A nanobody against an OmpR-family response regulator

The surface covered by this nanobody took in one face of a helix, the strands beside it and the neighboring loops, a mixture of nonpolar side chains, charged groups and exposed backbone. It belonged to an OmpR-family two-component response regulator from Lentzea flaviverrucosa, and the sequence used may represent a single domain. All structures here were modeled, so every effect on binding is a prediction and none is a measurement.

Target sequence: MDEDSLEVWRNGEPIRLSATEFKLLRFMMINEERVISKAQILSYVWNVDFASDSRNVEIYVHYLRRKLNLPDEQLIRTIRGVGYQLRSQ

Starting nanobody: QVQLVESGGGLVQAGDSLRLSCAASGLTSRIIAMGWFRQAPGREREFVASIFLSLGISYGTDSVKGRFAISRDNAKNTMYLQMNSLKPEDTAVYYCAAIRYLGGLHLYDYWGQGTQVTVSS

Computed backbone of the complex, before any changes:
């Protein structure tokens, strides 16, 4: 089965996400307002341990930010030294 | 202690539109997502669409892509499913469901009683 592109909407606007992007976004949404670490993301989205190269996390967070954030909005936040947080404000 | 009440079901013809509503009451402050599921006779209940309430992010299953849209009322704990271009295959009991915060779990804890949608050819 191919990696599917899933149709997602934000406030009525369609957003095209890859399967990996959607999996990351869903993990963040289920943990809304909580800071999640790169290690937690690696484990959940890619099923690899913390010692693995975390550059994939940063790349996919960048992809989601480009697709989800408006200029005046910071939906996905970087918490330096800790991880990432998704919140509506 | 969340109650979900669906409304808006009925009998329509193929190609028609219908809007379902789901009103949530009780301890609604911890609801993070609401969704629609459906069950046709002799089939398993299947996911249709869901919305994360504070985020305004939603998604839906491929079989309804481009035809159904989920939304919420900004002022109230009410979710809608706009169903366009209905097909006989959409005939089912539609259930509203809700997720309260459980940290990393994907389970729907609360369910409505269901509303019947029948699409005749």
């Amino acid at each position: 089965m191919d990696e599917d592109s899933l149709e997602v909407w934000r406030n009525g606007e369609p957003i095209r996400l890859s399967a990996t992007e959607f999996k990351l976004l869903r993990f963040m949404m289920i943990n809304e307002e909580r800071v999640i670490s790169k290690a937690q993301i690696l484990s959940y989205v890619w099923n690899v341990d913390f010692a693995s190269d975390s550059r994939n996390v940063e790349i996919y967070v960048h992809y989601l930010r480009r697709k989800l954030n408006l200029p005046d909005e910071q939906l996905i936040r970087t918490i330096r030294g800790v991880g990432y947080q998704l919140r509506s404000q | 202690q969340v109650q979900l009440v669906e409304s808006g079901g009925g009998l329509v013809q193929a190609g028609d539109s219908l809007r379902l509503s789901c009103a949530a009451s009780g301890l609604t402050s911890r609801i993070i997502a609401m969704g629609w599921f459906r069950q046709a006779p002799g089939r398993e209940r299947e996911f249709v669409a869901s919305i994360f309430l504070s985020l305004g992010i939603s998604y839906g299953t491929d079989s309804v892509k481009g035809r159904f849209a989920i939304s919420r009322d900004n002022a109230k704990n009410t979710m809608y499913l706009q169903m366009n271009s209905l097909k006989p295959e959409d005939t089912a009991v539609y259930y509203c469901a809700a997720i309260r915060y459980l940290g990393g779990l994907h389970l729907y804890d609360y369910w409505g009683q269901g509303t019947q949608v029948t699409v005749s050819s």

Residues are numbered sequentially along each chain, without an antibody numbering scheme. Each variant was made from the best design so far, called the template, and compared with it.

The variant I57R was predicted to bind far more weakly than the starting design. The binder's Ile57, in CDR2, had rested against the target's Leu25, Met29 and Arg10, whereas the arginine variant could not be placed on the target with confidence. A long, positive side chain probably suited neither the nonpolar surroundings nor the like charge of Arg10.

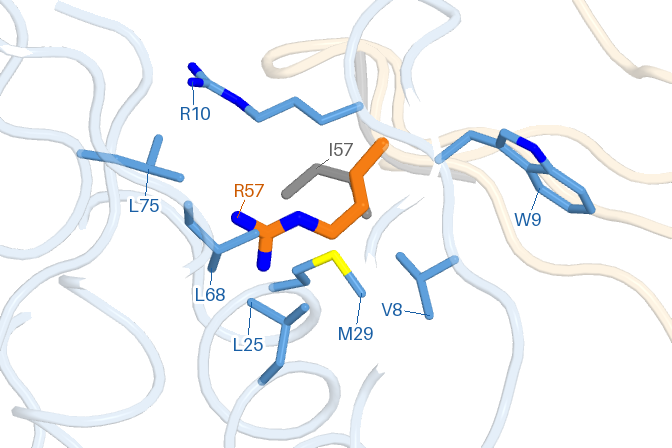
I57R laid onto the template's pose near target Arg10, Leu25 and Met29, with the old side chain gray, the new one orange and target residues blue. Here and below, any dashes link polar atoms that lie close in one sampled model; the text counts only contacts that most of the models share.

Together, F52A and Y101E greatly reduced predicted binding, and the model gave no reliable pose. The binder's Phe52, in CDR2, had covered target Met29 and Ile30, while its Tyr101, in CDR3, had lain against target Arg34. Alanine would give up most of that nonpolar cover, and glutamate would bring a negative charge near the target's Glu32. Either could have been responsible.

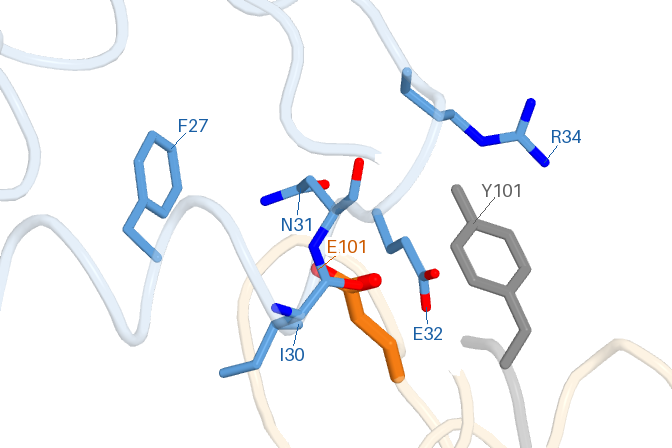
Y101E laid onto the template's pose, with target Ile30, Glu32 and Arg34.

H106Y was a much poorer predicted binder. The binder's His106, in CDR3, had touched Arg26 and Ile30 on the target helix, but with tyrosine the position of the nanobody became uncertain. The larger ring and its hydroxyl may have needed more room than this spot offered.

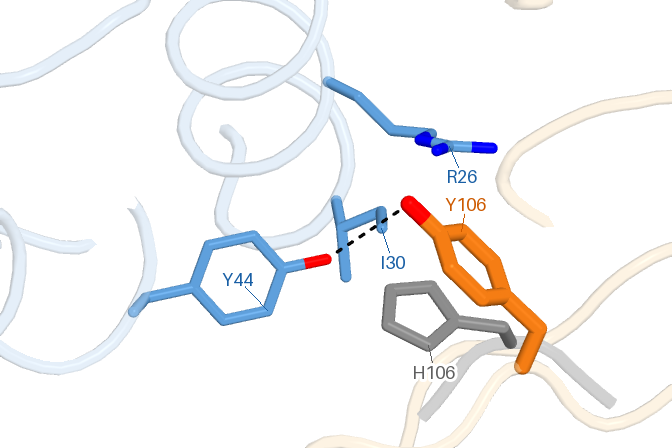
H106Y with target Arg26, Ile30 and Tyr44.

With Y101R, predicted affinity was higher. Where the binder's tyrosine had leaned on target Arg34, the arginine formed a salt bridge with target Glu32. Its long, flexible side chain could reach that acidic loop residue, and the charge pairing was plausibly worth more than the ring's contact. This variant became the template.

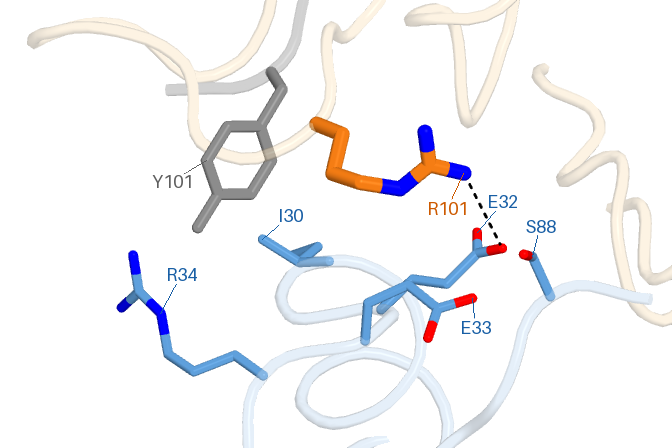
Y101R with target Glu32, Glu33 and Arg34.

The replacement G56Y was strongly disfavored by the calculation. The binder's Gly56, in CDR2, had shared a backbone hydrogen bond with target Asn11, and no convincing complex emerged with tyrosine in its place. Glycine allows close approach and backbone angles that other residues find costly, so the ring may have crowded the target or distorted the loop.

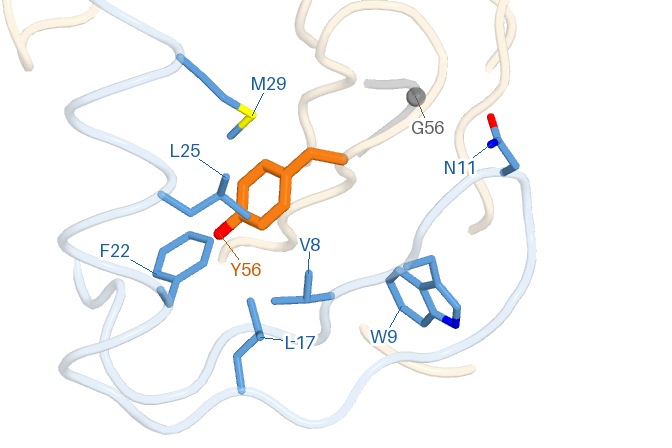
G56Y laid onto the template's pose, with target Val8, Trp9 and Asn11.

A variant combining L55D and I57F was predicted to bind much more weakly, and its pose was unreliable. In the template, the binder's Leu55 had nestled against target Met29 and Leu86, with its backbone hydrogen-bonded to target Arg10. The binder's Ile57 had contacted Arg10, Leu25 and Met29. Aspartate would put a charge among nonpolar groups, and phenylalanine might be too broad for the isoleucine's space, but their effects could not be separated.

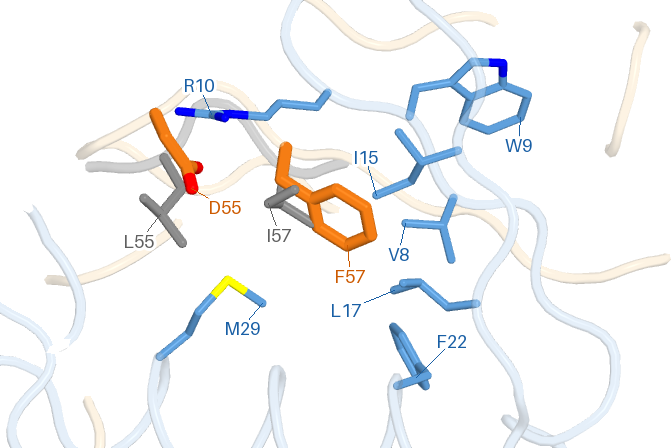
L55D and I57F laid onto the template's pose, with target Val8, Arg10 and Met29.

For S58Y, predicted affinity was far lower. The binder's Ser58, also in CDR2, had paired backbone to backbone with Trp9 in a target strand, and the variant had no dependable pose. Tyrosine has the same backbone groups, so the lost pose was probably a matter of bulk, with the ring preventing the two chains from lying close together.

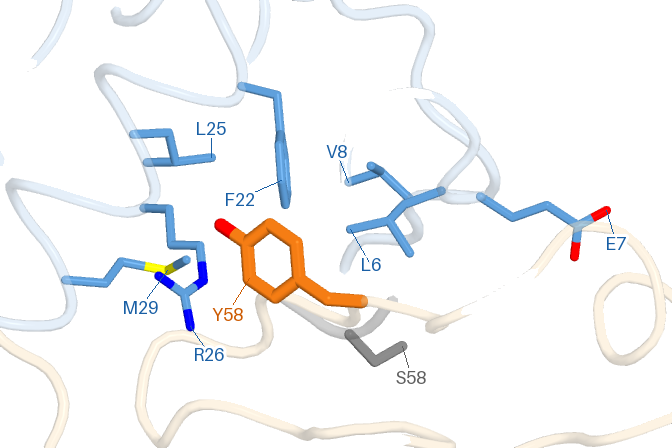
S58Y laid onto the template's pose, with target Val8, Phe22 and Arg26.

I57L was a poorer predicted binder than the template. Leucine kept the isoleucine's contacts with target Arg10, Leu25 and Met29 and also reached Val8, so the contacts alone did not explain the decline. Isoleucine branches closer to the backbone and favors an extended chain, which may have suited this stretch of CDR2.

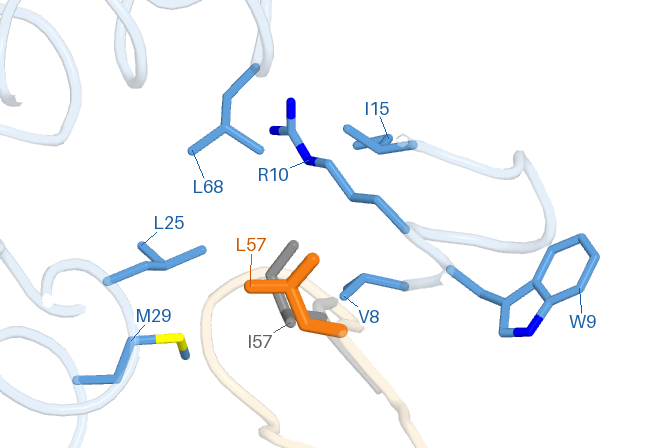
I57L with target Val8, Arg10, Leu25 and Met29.

Predicted binding was sharply reduced by F52H. The binder's phenylalanine had lain across target Met29 and Ile30, and histidine left the nanobody without a well-defined position. Although still aromatic, histidine is smaller and more polar, and it was probably a poor partner for those two nonpolar side chains.

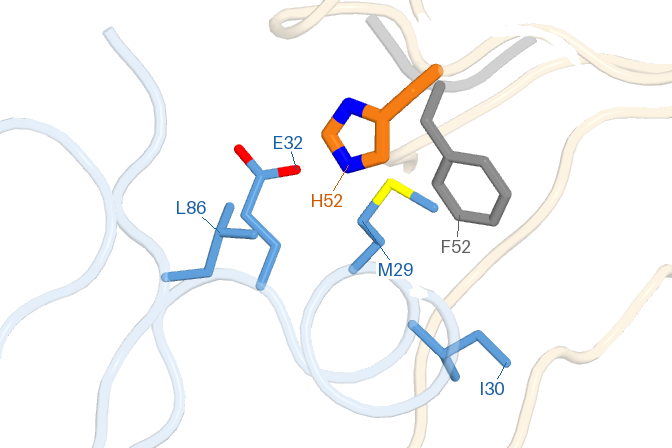
F52H laid onto the template's pose, with target Met29, Ile30 and Glu32.

The variant S54R was predicted to bind more tightly. The binder's Ser54, in CDR2, had made a hydrogen bond to target Glu32, whereas arginine formed salt bridges with both Glu32 and Glu33. Greater reach and a positive charge appeared to suit this acidic loop. S54R was carried forward alongside Y101R in the new template.

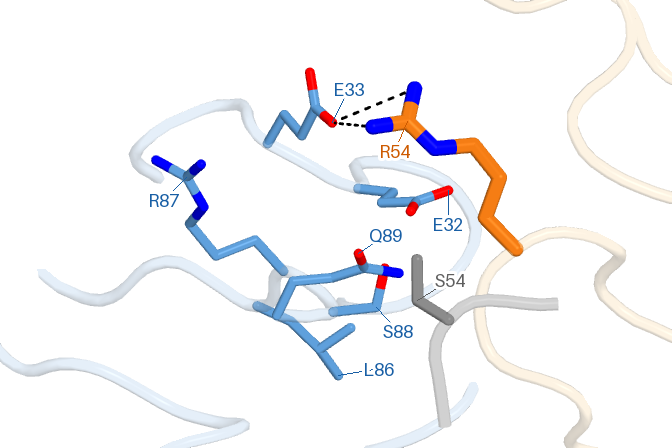
S54R with target Glu32, Glu33 and Ser88.

The pair L55I and I57T gave a far poorer predicted binder, with no trustworthy pose. The binder's Leu55 had sat among target Met29, Glu32, Leu86 and Ser88, and its Ile57 against Arg10 and Met29. Isoleucine would change the shape at position 55, while threonine would make position 57 smaller and more polar. One or both may have loosened the fit around Met29.

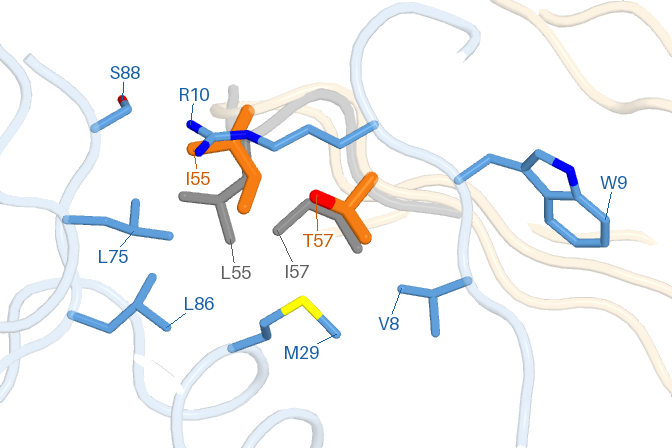
L55I and I57T laid onto the template's pose, with target Arg10, Met29 and Leu86.

With F52I, predicted affinity was much lower. The contacts of the binder's Phe52 with target Met29 and Ile30 gave way to an uncertain pose, even though isoleucine is thoroughly nonpolar. Taken with the histidine result, this suggested that the site called for a side chain both hydrophobic and broad, as a phenyl ring is.

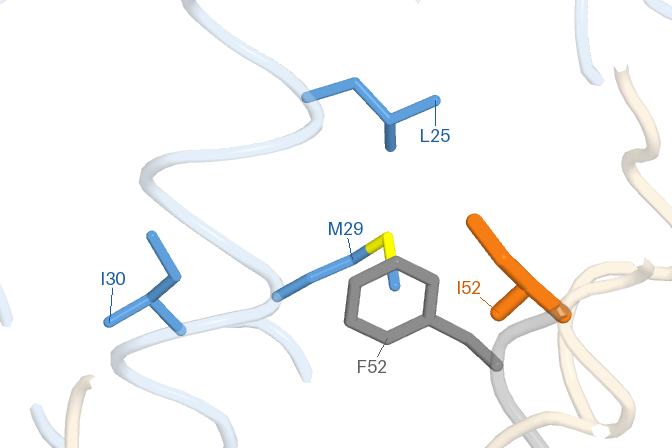
F52I with target Leu25, Met29 and Ile30.

H106L left predicted binding essentially unchanged. Leucine touched target Ile30, as the binder's histidine had in this template. Elsewhere, the binder's Ile32 and Phe52 lost contact with Ile30, while its Arg54 settled against target Glu32, its Tyr59 reached target Met29, and its Arg101 hydrogen-bonded to the backbone of Ile30. These shifts may have balanced out. Given the earlier tyrosine result, size seemed to matter more than polarity at position 106. The template kept its histidine.

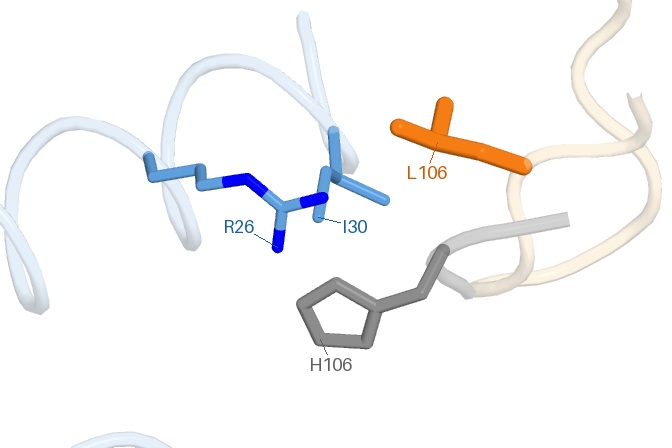
H106L with target Arg26 and Ile30.

The calculation heavily disfavored Y59R. The binder's Tyr59, in CDR2, had rested on target Val8 and Phe22 and hydrogen-bonded to target Arg26, but the variant could not be positioned reliably. Arginine would remove the ring from those nonpolar neighbors and bring a positive charge toward Arg26, both likely costs.

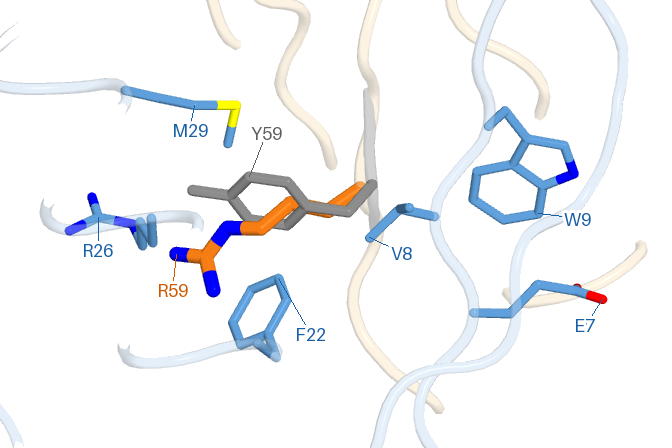
Y59R laid onto the template's pose, with target Val8, Phe22 and Arg26.

I57L, made this time in the template carrying Arg54, was predicted to bind far more weakly. Leucine retained the contacts with target Arg10 and Met29 and added Leu25, but its neighbors lost ground. The binder's Phe52 came away from target Ile30, its Arg54 lost the salt bridge to Glu33, and its Leu55 no longer touched Glu32. A small change of shape may thus have shifted much of CDR2.

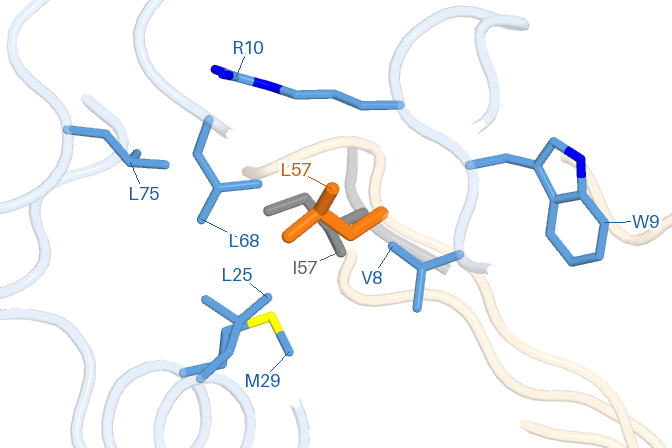
I57L with target Arg10, Leu25 and Met29.

Predicted binding was improved by I32L and I99M together. In CDR1, the binder's Ile32 had touched target Ile30, and leucine kept that contact while extending to target Glu32. In CDR3, the binder's Ile99 had made no consistent contact, whereas the longer methionine reached Ile30. The binder's Tyr59 also met target Met29, and the salt bridge to Glu32 passed from binder Arg54 to Arg101. Fuller enclosure of Ile30 was a plausible cause, though neither replacement was tested alone. Both entered the template.

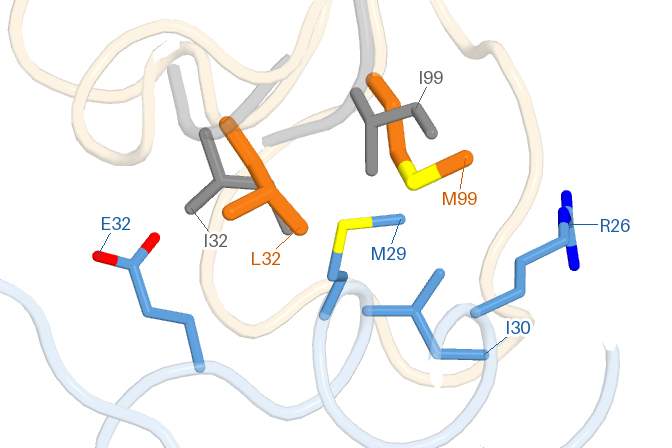
I32L and I99M with target Met29, Ile30 and Glu32.

With D109A, predicted affinity stayed about the same. Neither aspartate nor alanine at this CDR3 position made a lasting contact with the target. Elsewhere, binder Arg54 regained its salt bridge to target Glu32, while binder Arg101 exchanged its own for a hydrogen bond to that residue's backbone and came near the like charge of target Arg34. The binder's Leu32 lost contact with Glu32, and its Lys65 with target Glu7. The rearrangement brought no clear net benefit, and the template was retained.

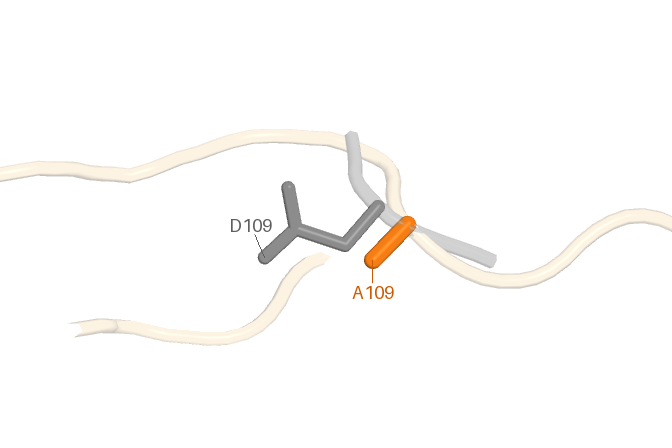
D109A, with no target residue close enough to be drawn.

The best design overall carried I32L, S54R, I99M and Y101R. It was a far better predicted binder than the starting nanobody, and its interface was modeled with confidence.

Final nanobody: QVQLVESGGGLVQAGDSLRLSCAASGLTSRILAMGWFRQAPGREREFVASIFLRLGISYGTDSVKGRFAISRDNAKNTMYLQMNSLKPEDTAVYYCAAMRRLGGLHLYDYWGQGTQVTVSS

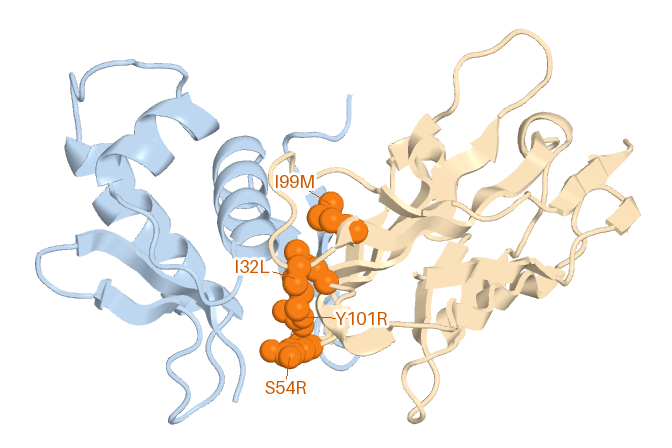
The whole final complex, with the target pale blue, the binder pale orange and the side chains that differ from the start as orange spheres.

On this target, the predictions favored close nonpolar cover of Met29 and Ile30. Binder Phe52 spanned both, Leu55 and Ile57 gathered around Met29, and Leu32, Met99 and His106 surrounded Ile30. The preferred side chains were a phenyl ring at 52 and isoleucine at 57, where even leucine was disfavored, while 106 accepted either histidine or leucine. Leu55 was only ever replaced together with Ile57, so its own requirements remained less certain.

Along the target's strand, the calculations favored keeping the binder's small Gly56 and Ser58, the latter paired with the backbone of Trp9, and keeping Tyr59 against Val8, Phe22 and Arg26. At the acidic loop they favored arginines at binder positions 54 and 101, which in the final model paired with Glu33 and Glu32, respectively. Positive charge was predicted to help only where it met those carboxylates. The replacements to avoid, by these predictions, were arginine at 57 or 59, tyrosine at 56, 58 or 106, and smaller or more polar side chains at 52.